# Side-chain changes in a nanobody against a Rhodobacterales GNAT family acetyltransferase

Target sequence, possibly one domain of the protein: MAVLTSMTEAIIRHLTVNDGENALRLYTELTFGPPANDLSAFARVINHPGTSVLGAFAQDTLVAMVTLHLLPNVTMDARPYALIENVVTTASHRRQGIGRRLLDAAAERAWAANCYKIMLLTGAKRGVEDFYCAAGFSSEDKTAMVLRRP

Starting nanobody (VHH) sequence: QVQLQESGGGLVQAGGSLRLSCAASGRTDETFATGWYRQAPGKEREFVATIFLRGKTNYADSVKGRFTISRDNAKNTVYLQMNSLKPEDTAVYYCAATTPYITPKQARNPGAMNYWGQGTQVTVSS

In silico complex, binder last:
Amino acid sequence: MAVLTSMTEAIIRHLTVNDGENALRLYTELTFGPPANDLSAFARVINHPGTSVLGAFAQDTLVAMVTLHLLPNVTMDARPYALIENVVTTASHRRQGIGRRLLDAAAERAWAANCYKIMLLTGAKRGVEDFYCAAGFSSEDKTAMVLRRP
Amino acid sequence: QVQLQESGGGLVQAGGSLRLSCAASGRTDETFATGWYRQAPGKEREFVATIFLRGKTNYADSVKGRFTISRDNAKNTVYLQMNSLKPEDTAVYYCAATTPYITPKQARNPGAMNYWGQGTQVTVSS
Repeated sequence: MAVLTSMTEAIIRHLTVNDGENALRLYTELTFGPPANDLSAFARVINHPGTSVLGAFAQDTLVAMVTLHLLPNVTMDARPYALIENVVTTASHRRQGIGRRLLDAAAERAWAANCYKIMLLTGAKRGVEDFYCAAGFSSEDKTAMVLRRP
Repeated sequence: QVQLQESGGGLVQAGGSLRLSCAASGRTDETFATGWYRQAPGKEREFVATIFLRGKTNYADSVKGRFTISRDNAKNTVYLQMNSLKPEDTAVYYCAATTPYITPKQARNPGAMNYWGQGTQVTVSS
């Protein structure tokens, strides 16, 4: 059996502004309309206080990423909380456990920052919800409310 | 771009104690673990101890019960308290950190670390 770390071959680390072109390319996999081609938008995300993007690299190619926002808070003994956004894995590398490893790394960062919870919103498809539940998220106890700009 | 600086090495008699310090600077918010590794003359660099973001620690069998790794987040400093020192602990001790996300098993391999200090000599005389 190969060493467990070599089974995935993906290396997970924080992205920097230098990863912008690769990140923009991967964002198109989210399929939310025309791709953003704005490196400055990515730089604003990376430079936002409390925000980071974690990426998974297979042989130097960025194949998955997740955005982590650490948000300040007054309640819960002033413990911060975290919001996860933009979870994406390129089609060719899905179902290899990479997304789960990204969530684990993001959670490690959030818990180390003393966050009392990590939240996300996900689509209503059952397969997507099961993925996050397997990672330890619960879909009970709260109702998601969204107000979209008309 | 993490910088690591060790201090606290020196000459000590067997049975004595020594505390090493590793001061970190730069993008320390991107690291997932910090550890100590050592290299005795004529030997390969070997794992000593690692501390992870949430405070979990891991030790080489040869140092369990004698060495303690700890961290002061306010000072961005990791320590290695070495008690009951033996002549076979004589080595250059290196602080190292990783920005890739790694497991405790991976951290036992020095190759998992991508930032290194310059090392500090510990010599234990009989």

The site on the acetyltransferase combined strand residues I11 to H14 and L54 with a helical face bearing R101, D104, A105, E108, R109, W111 and A112. The target's N-terminal M1, V3 and L4, and T16 in a loop, completed it.

In the starting binder, CDR1 lay against target H14, L54 and A105 and made backbone hydrogen bonds with R109. CDR2 met the helix around target E108, while CDR3 reached both strand and helix. Numbering is sequential along each chain and follows no antibody scheme. All structures and binding outcomes here were computed, not measured.

## Mutant 1: R54→A and G111→A

Between the starting design and the mutant carrying R54→A and G111→A, the better predicted binder was the mutant. In CDR2, R54 had formed a salt bridge with target E108 and rested against E108, W111 and A112. Alanine gave up the bridge and the A112 contact, but binder residues 53 and 54 both gained backbone hydrogen bonds to E108, which binder F32 now reached too. In CDR3, A111 only grazed target V3.

A shorter side chain may have let CDR2 settle against the helix, although neither change was tested alone. Both were carried forward as the running best.

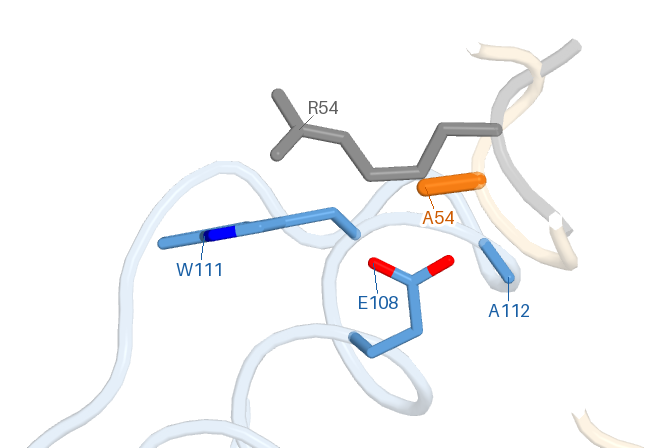
Binder R54→A, with the old side chain in gray, the new one in orange, and target E108, W111 and A112 in blue. These views use one predicted model apiece and draw its polar contacts as dashes; only those that persist from model to model count as bonds in the text.

## Mutant 2: L53→K and A54→V

L53→K with A54→V was predicted to strongly disfavor complex formation. These CDR2 residues had supplied backbone hydrogen bonds to target E108, with L53 also lying against target R109 and A112. The mutant could not be placed reliably, so its contacts were unknown. Lysine near an arginine could have been repelled, and branched valine could have crowded the helix. Neither change was kept.

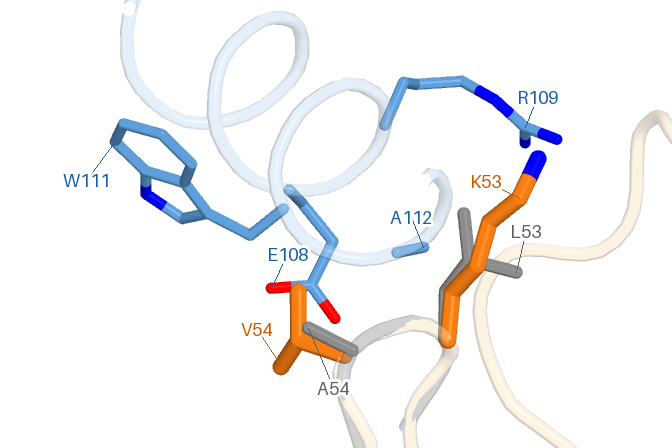
Binder L53→K and A54→V, overlaid on the earlier pose beside target E108, R109, W111 and A112.

## Mutant 3: E30→D and Y101→L

Predicted affinity after E30→D and Y101→L fell below that of the running best. In CDR1, D30 stayed against target H14 and added a backbone hydrogen bond to it. In CDR3, L101 preserved the main-chain hydrogen bond and packing with target I12, but lost tyrosine's contacts with D104, A105 and E108. Target E108 also lost its contact with binder F32 and its hydrogen bond with binder L53. Leucine seemed unable to span strand and helix as the ring had, and the pair was dropped.

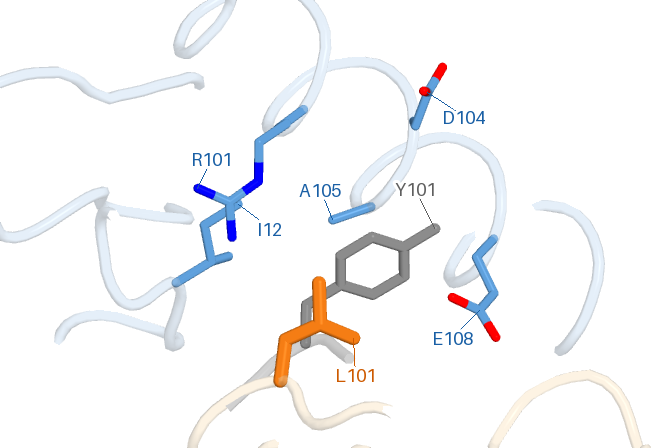
Binder Y101→L among target I12, R101, D104, A105 and E108.

## Mutant 4: F52→H and Y101→K

Of the running best and the mutant with F52→H and Y101→K, the running best was by far the better modelled binder. F52 in CDR2 had only brushed target E108, whereas binder Y101 had contacted both strand and helix. That made the lysine the likelier cause, but no dependable complex emerged to confirm it.

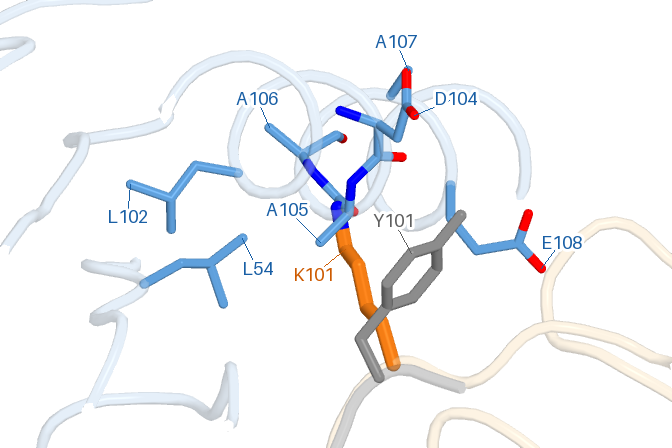
Binder Y101→K, superimposed on the earlier pose near target residues including L54, D104, A105 and E108.

## Mutant 5: Y101→R

Y101→R alone was predicted to disfavor complex formation heavily. No trustworthy pose resulted, but this single change isolated the position. Although target D104 and E108 offered acidic partners, arginine did not substitute for tyrosine. The spot probably suited a flat ring against target I12 and A105 better than a flexible, charged chain.

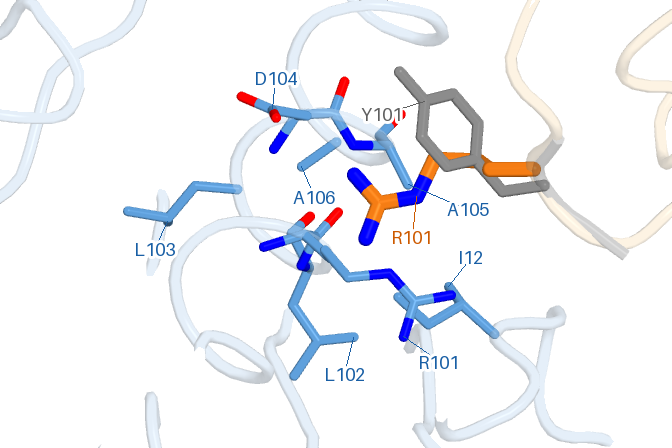
Binder Y101→R, laid onto the earlier pose with target residues including I12, R101, D104 and A105.

## Mutant 6: A54→N and Y101→N

With A54→N and Y101→N, computed affinity dropped far below that of the running best. The binder's placement was uncertain, leaving only the old contacts to reason from. Asparagine put a polar amide where alanine had met target E108 and W111, and at binder position 101 it offered much less packing surface than tyrosine. The running best stood.

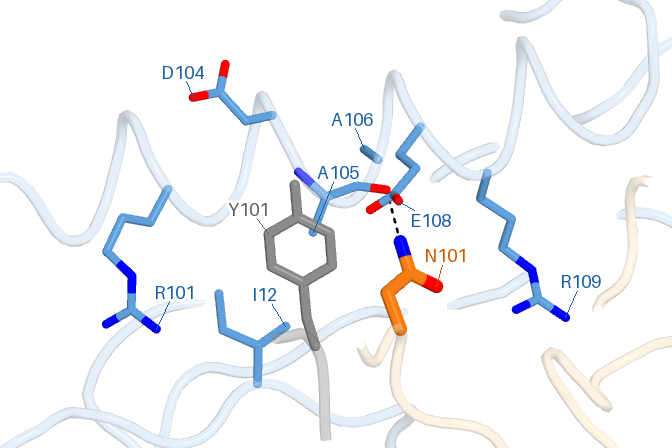
Binder Y101→N with target residues including I12, D104, A105 and E108.

## Mutant 7: T31→V, P100→E, P104→L and Q106→E

Set against the mutant with T31→V, P100→E, P104→L and Q106→E, the running best remained the better predicted binder. In CDR1, V31 lost threonine's backbone hydrogen bond to target R109. In CDR3, E100 still met target I11, L104 made no lasting contact, and E106 came near the like charge of target E9. Binder F32 and Y101 both lost their packing against target E108. The missing bond and the repulsion were each plausible costs, but could not be separated.

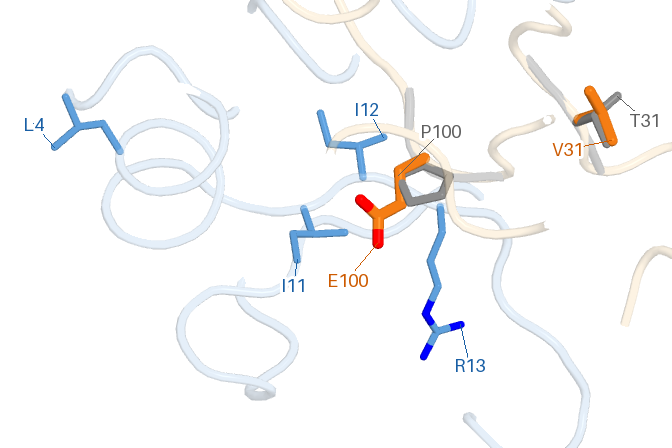
Binder P100→E and T31→V, shown with target L4, I11, I12 and R13.

## Mutant 8: P100→D

P100→D left predicted complex formation essentially unaffected. Aspartate rested against target I11 just as proline had, so this CDR3 position apparently needed no proline ring and tolerated an acid. That also made P100→E a less likely cause of the preceding loss. The change was not carried forward.

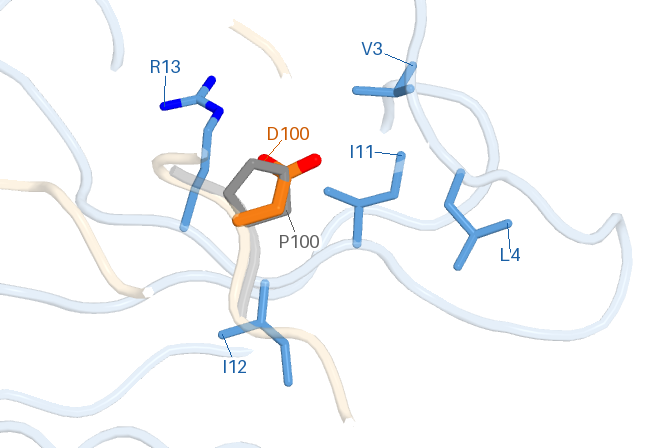
Binder P100→D beside target V3, L4, I11, I12 and R13.

## Mutant 9: T31→D and N109→V

Expected affinity following T31→D and N109→V decreased relative to the running best. Binder D31 lost the backbone hydrogen bond to target R109 and, despite its charge, formed no salt bridge in exchange. In CDR3, V109 lost asparagine's faint contact with target M1 and A2, and binder Y101 no longer lay against target E108. Both replacements of T31 had thus removed the same bond, suggesting that threonine helped position CDR1, though neither came alone.

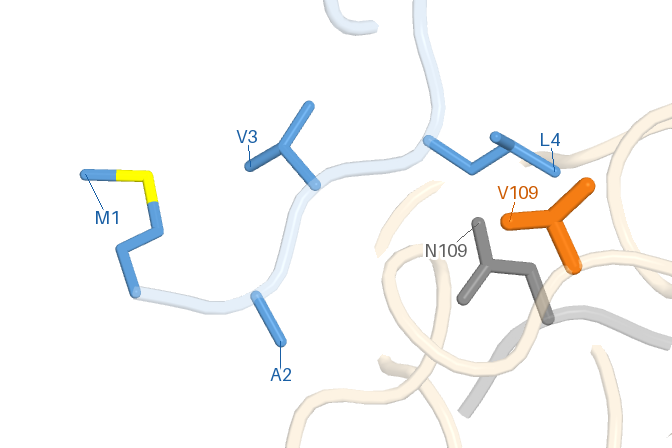
Binder N109→V with target M1, A2, V3 and L4.

## Mutant 10: E30→H, F52→H, L53→D and N109→R

Between the running best and the mutant with E30→H, F52→H, L53→D and N109→R, the running best was predicted to bind far better. Binder D53 gained a salt bridge with target R109, but binder positions 53 and 54 both lost their backbone hydrogen bonds to target E108, and binder F32 lost contact with it. Binder Y101 gained a hydrogen bond to E108 while leaving target D104. H30 still met target H14, and the binder's H52 and R109 made no persistent contact.

The new polar interactions apparently did not make up for a less well seated CDR2, although the loss could not be assigned to one change.

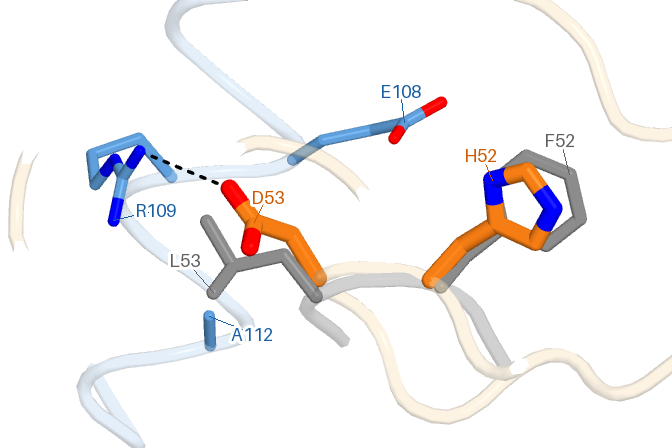
Binder L53→D and F52→H near target E108, R109 and A112.

## Mutant 11: P100→Y

P100→Y was predicted to favor complex formation. Proline had met only target I11, whereas tyrosine also reached M1 and R13. Binder Q106 and A112 gained contacts with target L4, though binder F32 lost its contact with target E108. The large ring probably covered nonpolar surface, including the stem of R13, that neither proline nor aspartate could reach. This mutant became the running best.

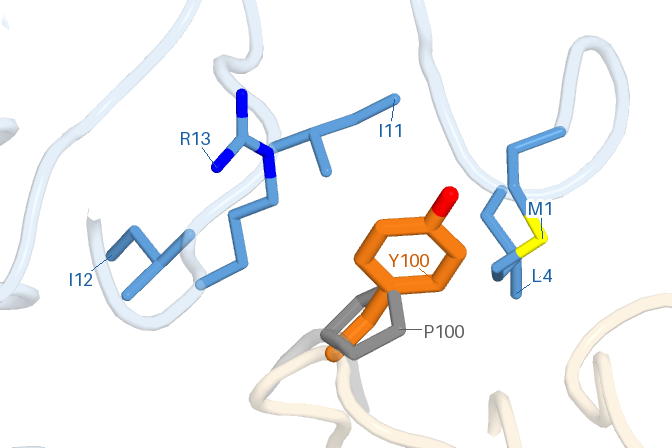
Binder P100→Y among target M1, L4, I11, I12 and R13.

## Mutant 12: F52→W, T99→A, Y101→N and A112→V

Modelled affinity after F52→W, T99→A, Y101→N and A112→V fell steeply from the running best. Binder W52 and A99 stayed as peripheral as their predecessors. N101 held onto target I12 but lost D104, A105 and E108, as leucine had. Binder F32 came away from target L54 and A105, and binder V112 and Q106 from target L4. Main-chain pairing with the strand appeared insufficient without the packing around it.

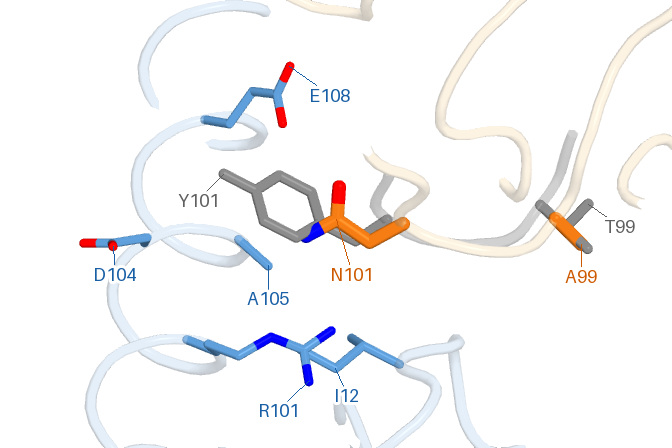
Binder Y101→N and T99→A with target I12, R101, D104, A105 and E108.

## Mutant 13: R27→S, D29→E, Y101→R and A112→L

Compared with the mutant bearing R27→S, D29→E, Y101→R and A112→L, the running best was much the better predicted binder. Previously, binder R27 had skimmed target T16, D29 had made a backbone hydrogen bond to target R109, and binder A112 had met target L4. The mutant gave no reliable arrangement to inspect. Y101→R, already very damaging alone, could have accounted for the result, so little was learned about the other changes.

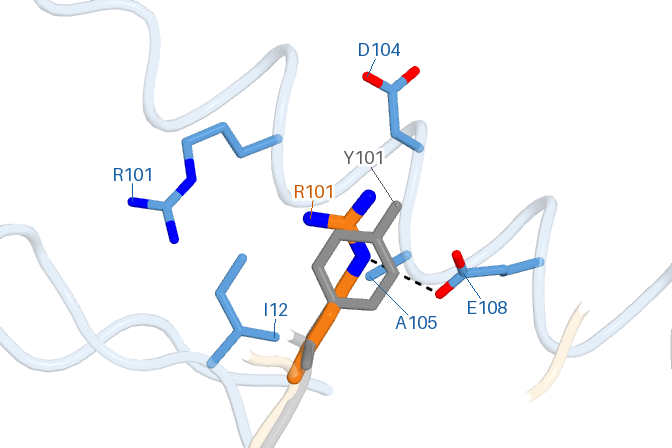
Binder Y101→R beside target I12, R101, D104, A105 and E108.

## Mutant 14: A54→Y and Y100→I

A54→Y with Y100→I was computed to disfavor complex formation. Binder Y54 lay against target W111, but the backbone hydrogen bonds from binder positions 53 and 54 to target E108 disappeared. I100 retained target I11 while losing M1 and R13. Binder Y101 gained a hydrogen bond to E108. Bulk at 54 may have held CDR2 off the helix while the smaller residue at 100 covered less surface. Neither change was kept.

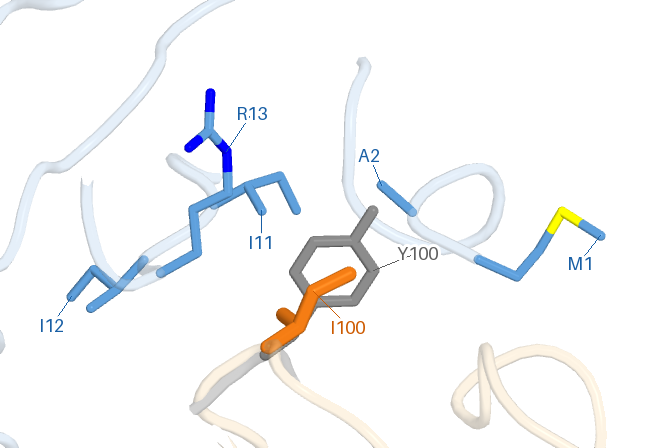
Binder Y100→I with target M1, A2, I11, I12 and R13.

## Mutant 15: F52→L

Predicted affinity following F52→L held at about the level of the running best. Leucine, like phenylalanine, made only glancing contact with target E108, and binder Q106 lost its contact with target L4 at no evident cost. An aromatic ring seemed unnecessary at this edge of CDR2. The running best was unchanged.

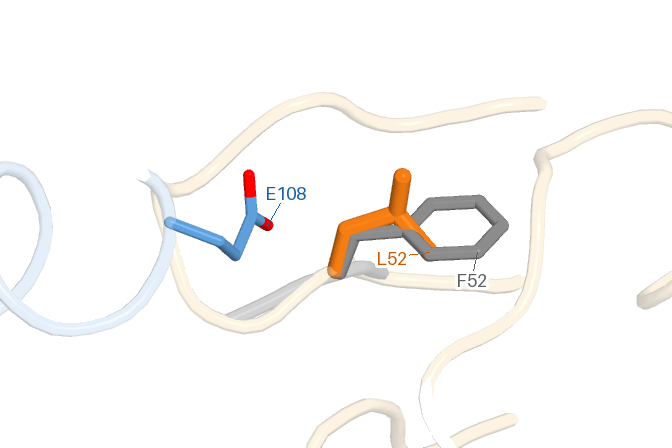
Binder F52→L next to target E108.

## Mutant 16: F52→L, K56→R, N58→D and Q106→E

Of the running best and the mutant with F52→L, K56→R, N58→D and Q106→E, the better predicted binder was the mutant. In CDR2, R56 formed a salt bridge with target E108 where lysine had made no stable contact, L52 now rested against E108, and position 58 stayed off the target. In CDR3, E106 traded contact with target L4 for a salt bridge with target R101. Binder F32 regained E108 and binder A54 met target W111 and A112, while the binder's own A112 left L4.

Charge pairing on the helix was a plausible explanation, but neither bridge was tested alone. In mutant 7, the same E106 had instead sat near target E9, so its role seemed to depend on the surrounding loop. All four changes were carried forward.

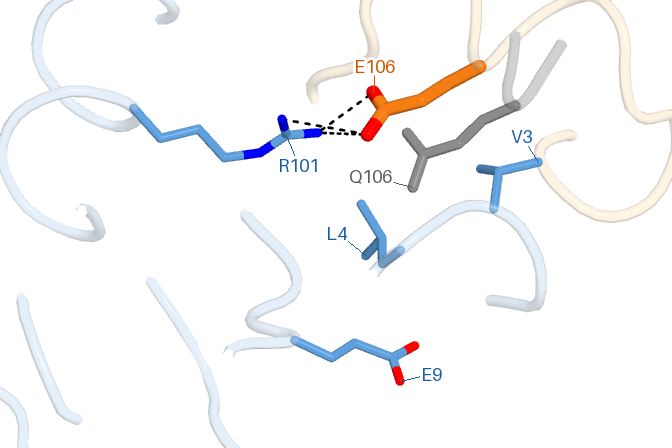
Binder Q106→E with target V3, L4, E9 and R101.

## Mutant 17: I102→V and P104→L

I102→V with P104→L was predicted to favor complex formation. In CDR3, I102 had scarcely reached target R101, whereas valine settled against target L4, a suitable nonpolar partner. Binder position 104 had no sustained contact before or after, so the contacts did not explain any part leucine played. Both changes were kept.

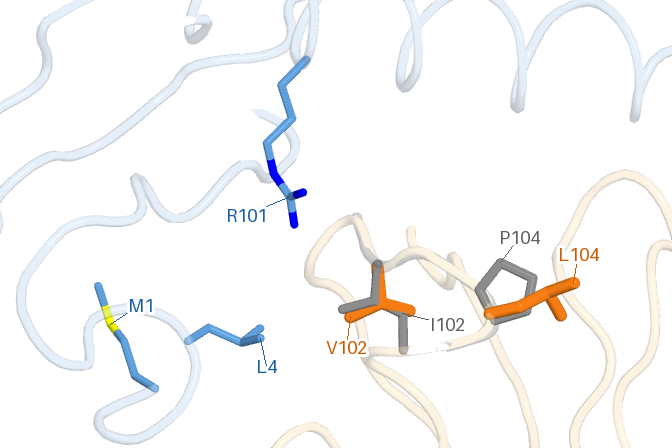
Binder I102→V and P104→L near target M1, L4 and R101.

## The resulting design

Mutant 17 was the best overall and was predicted to bind far better than the start, with a confidently modelled interface. It carried F52→L, R54→A, K56→R, N58→D, P100→Y, I102→V, P104→L, Q106→E and G111→A.

Final sequence: QVQLQESGGGLVQAGGSLRLSCAASGRTDETFATGWYRQAPGKEREFVATILLAGRTDYADSVKGRFTISRDNAKNTVYLQMNSLKPEDTAVYYCAATTYYVTLKEARNPAAMNYWGQGTQVTVSS

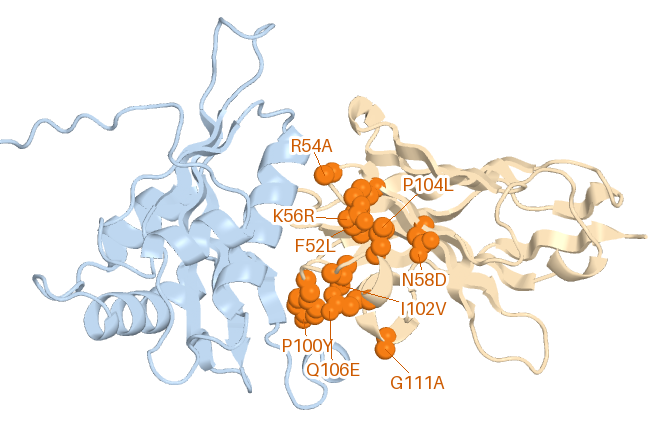
The whole final complex, with the target in pale blue, the binder in pale orange, and side chains that differ from the start as orange spheres.

## What this target wanted from a binder

The predictions favored adjacent tyrosines in CDR3. Binder Y101 paired its backbone with target I12 and reached across to D104, A105 and E108, while binder Y100 covered target M1, L4, I11 and R13. In CDR2, they favored nonpolar L53 and small A54, both making backbone hydrogen bonds to target E108. In CDR1, the best design retained the backbone bonds from D29 and T31 to target R109, with aromatic F32 against target H14, L54 and the helix. Within combined changes, the predictions also favored binder R56 opposite target E108, binder E106 opposite target R101, and binder V102 against target L4.

The clearest thing to avoid was replacing binder Y101 with a charged, small polar or aliphatic residue, although only arginine was tested alone. Charge at binder position 53, residues larger than alanine at 54, and replacement of T31 also accompanied weaker predicted binding, always alongside other changes. Salt bridges appeared in improved designs when the packing and backbone hydrogen bonds were preserved, and did not seem to compensate for losing them.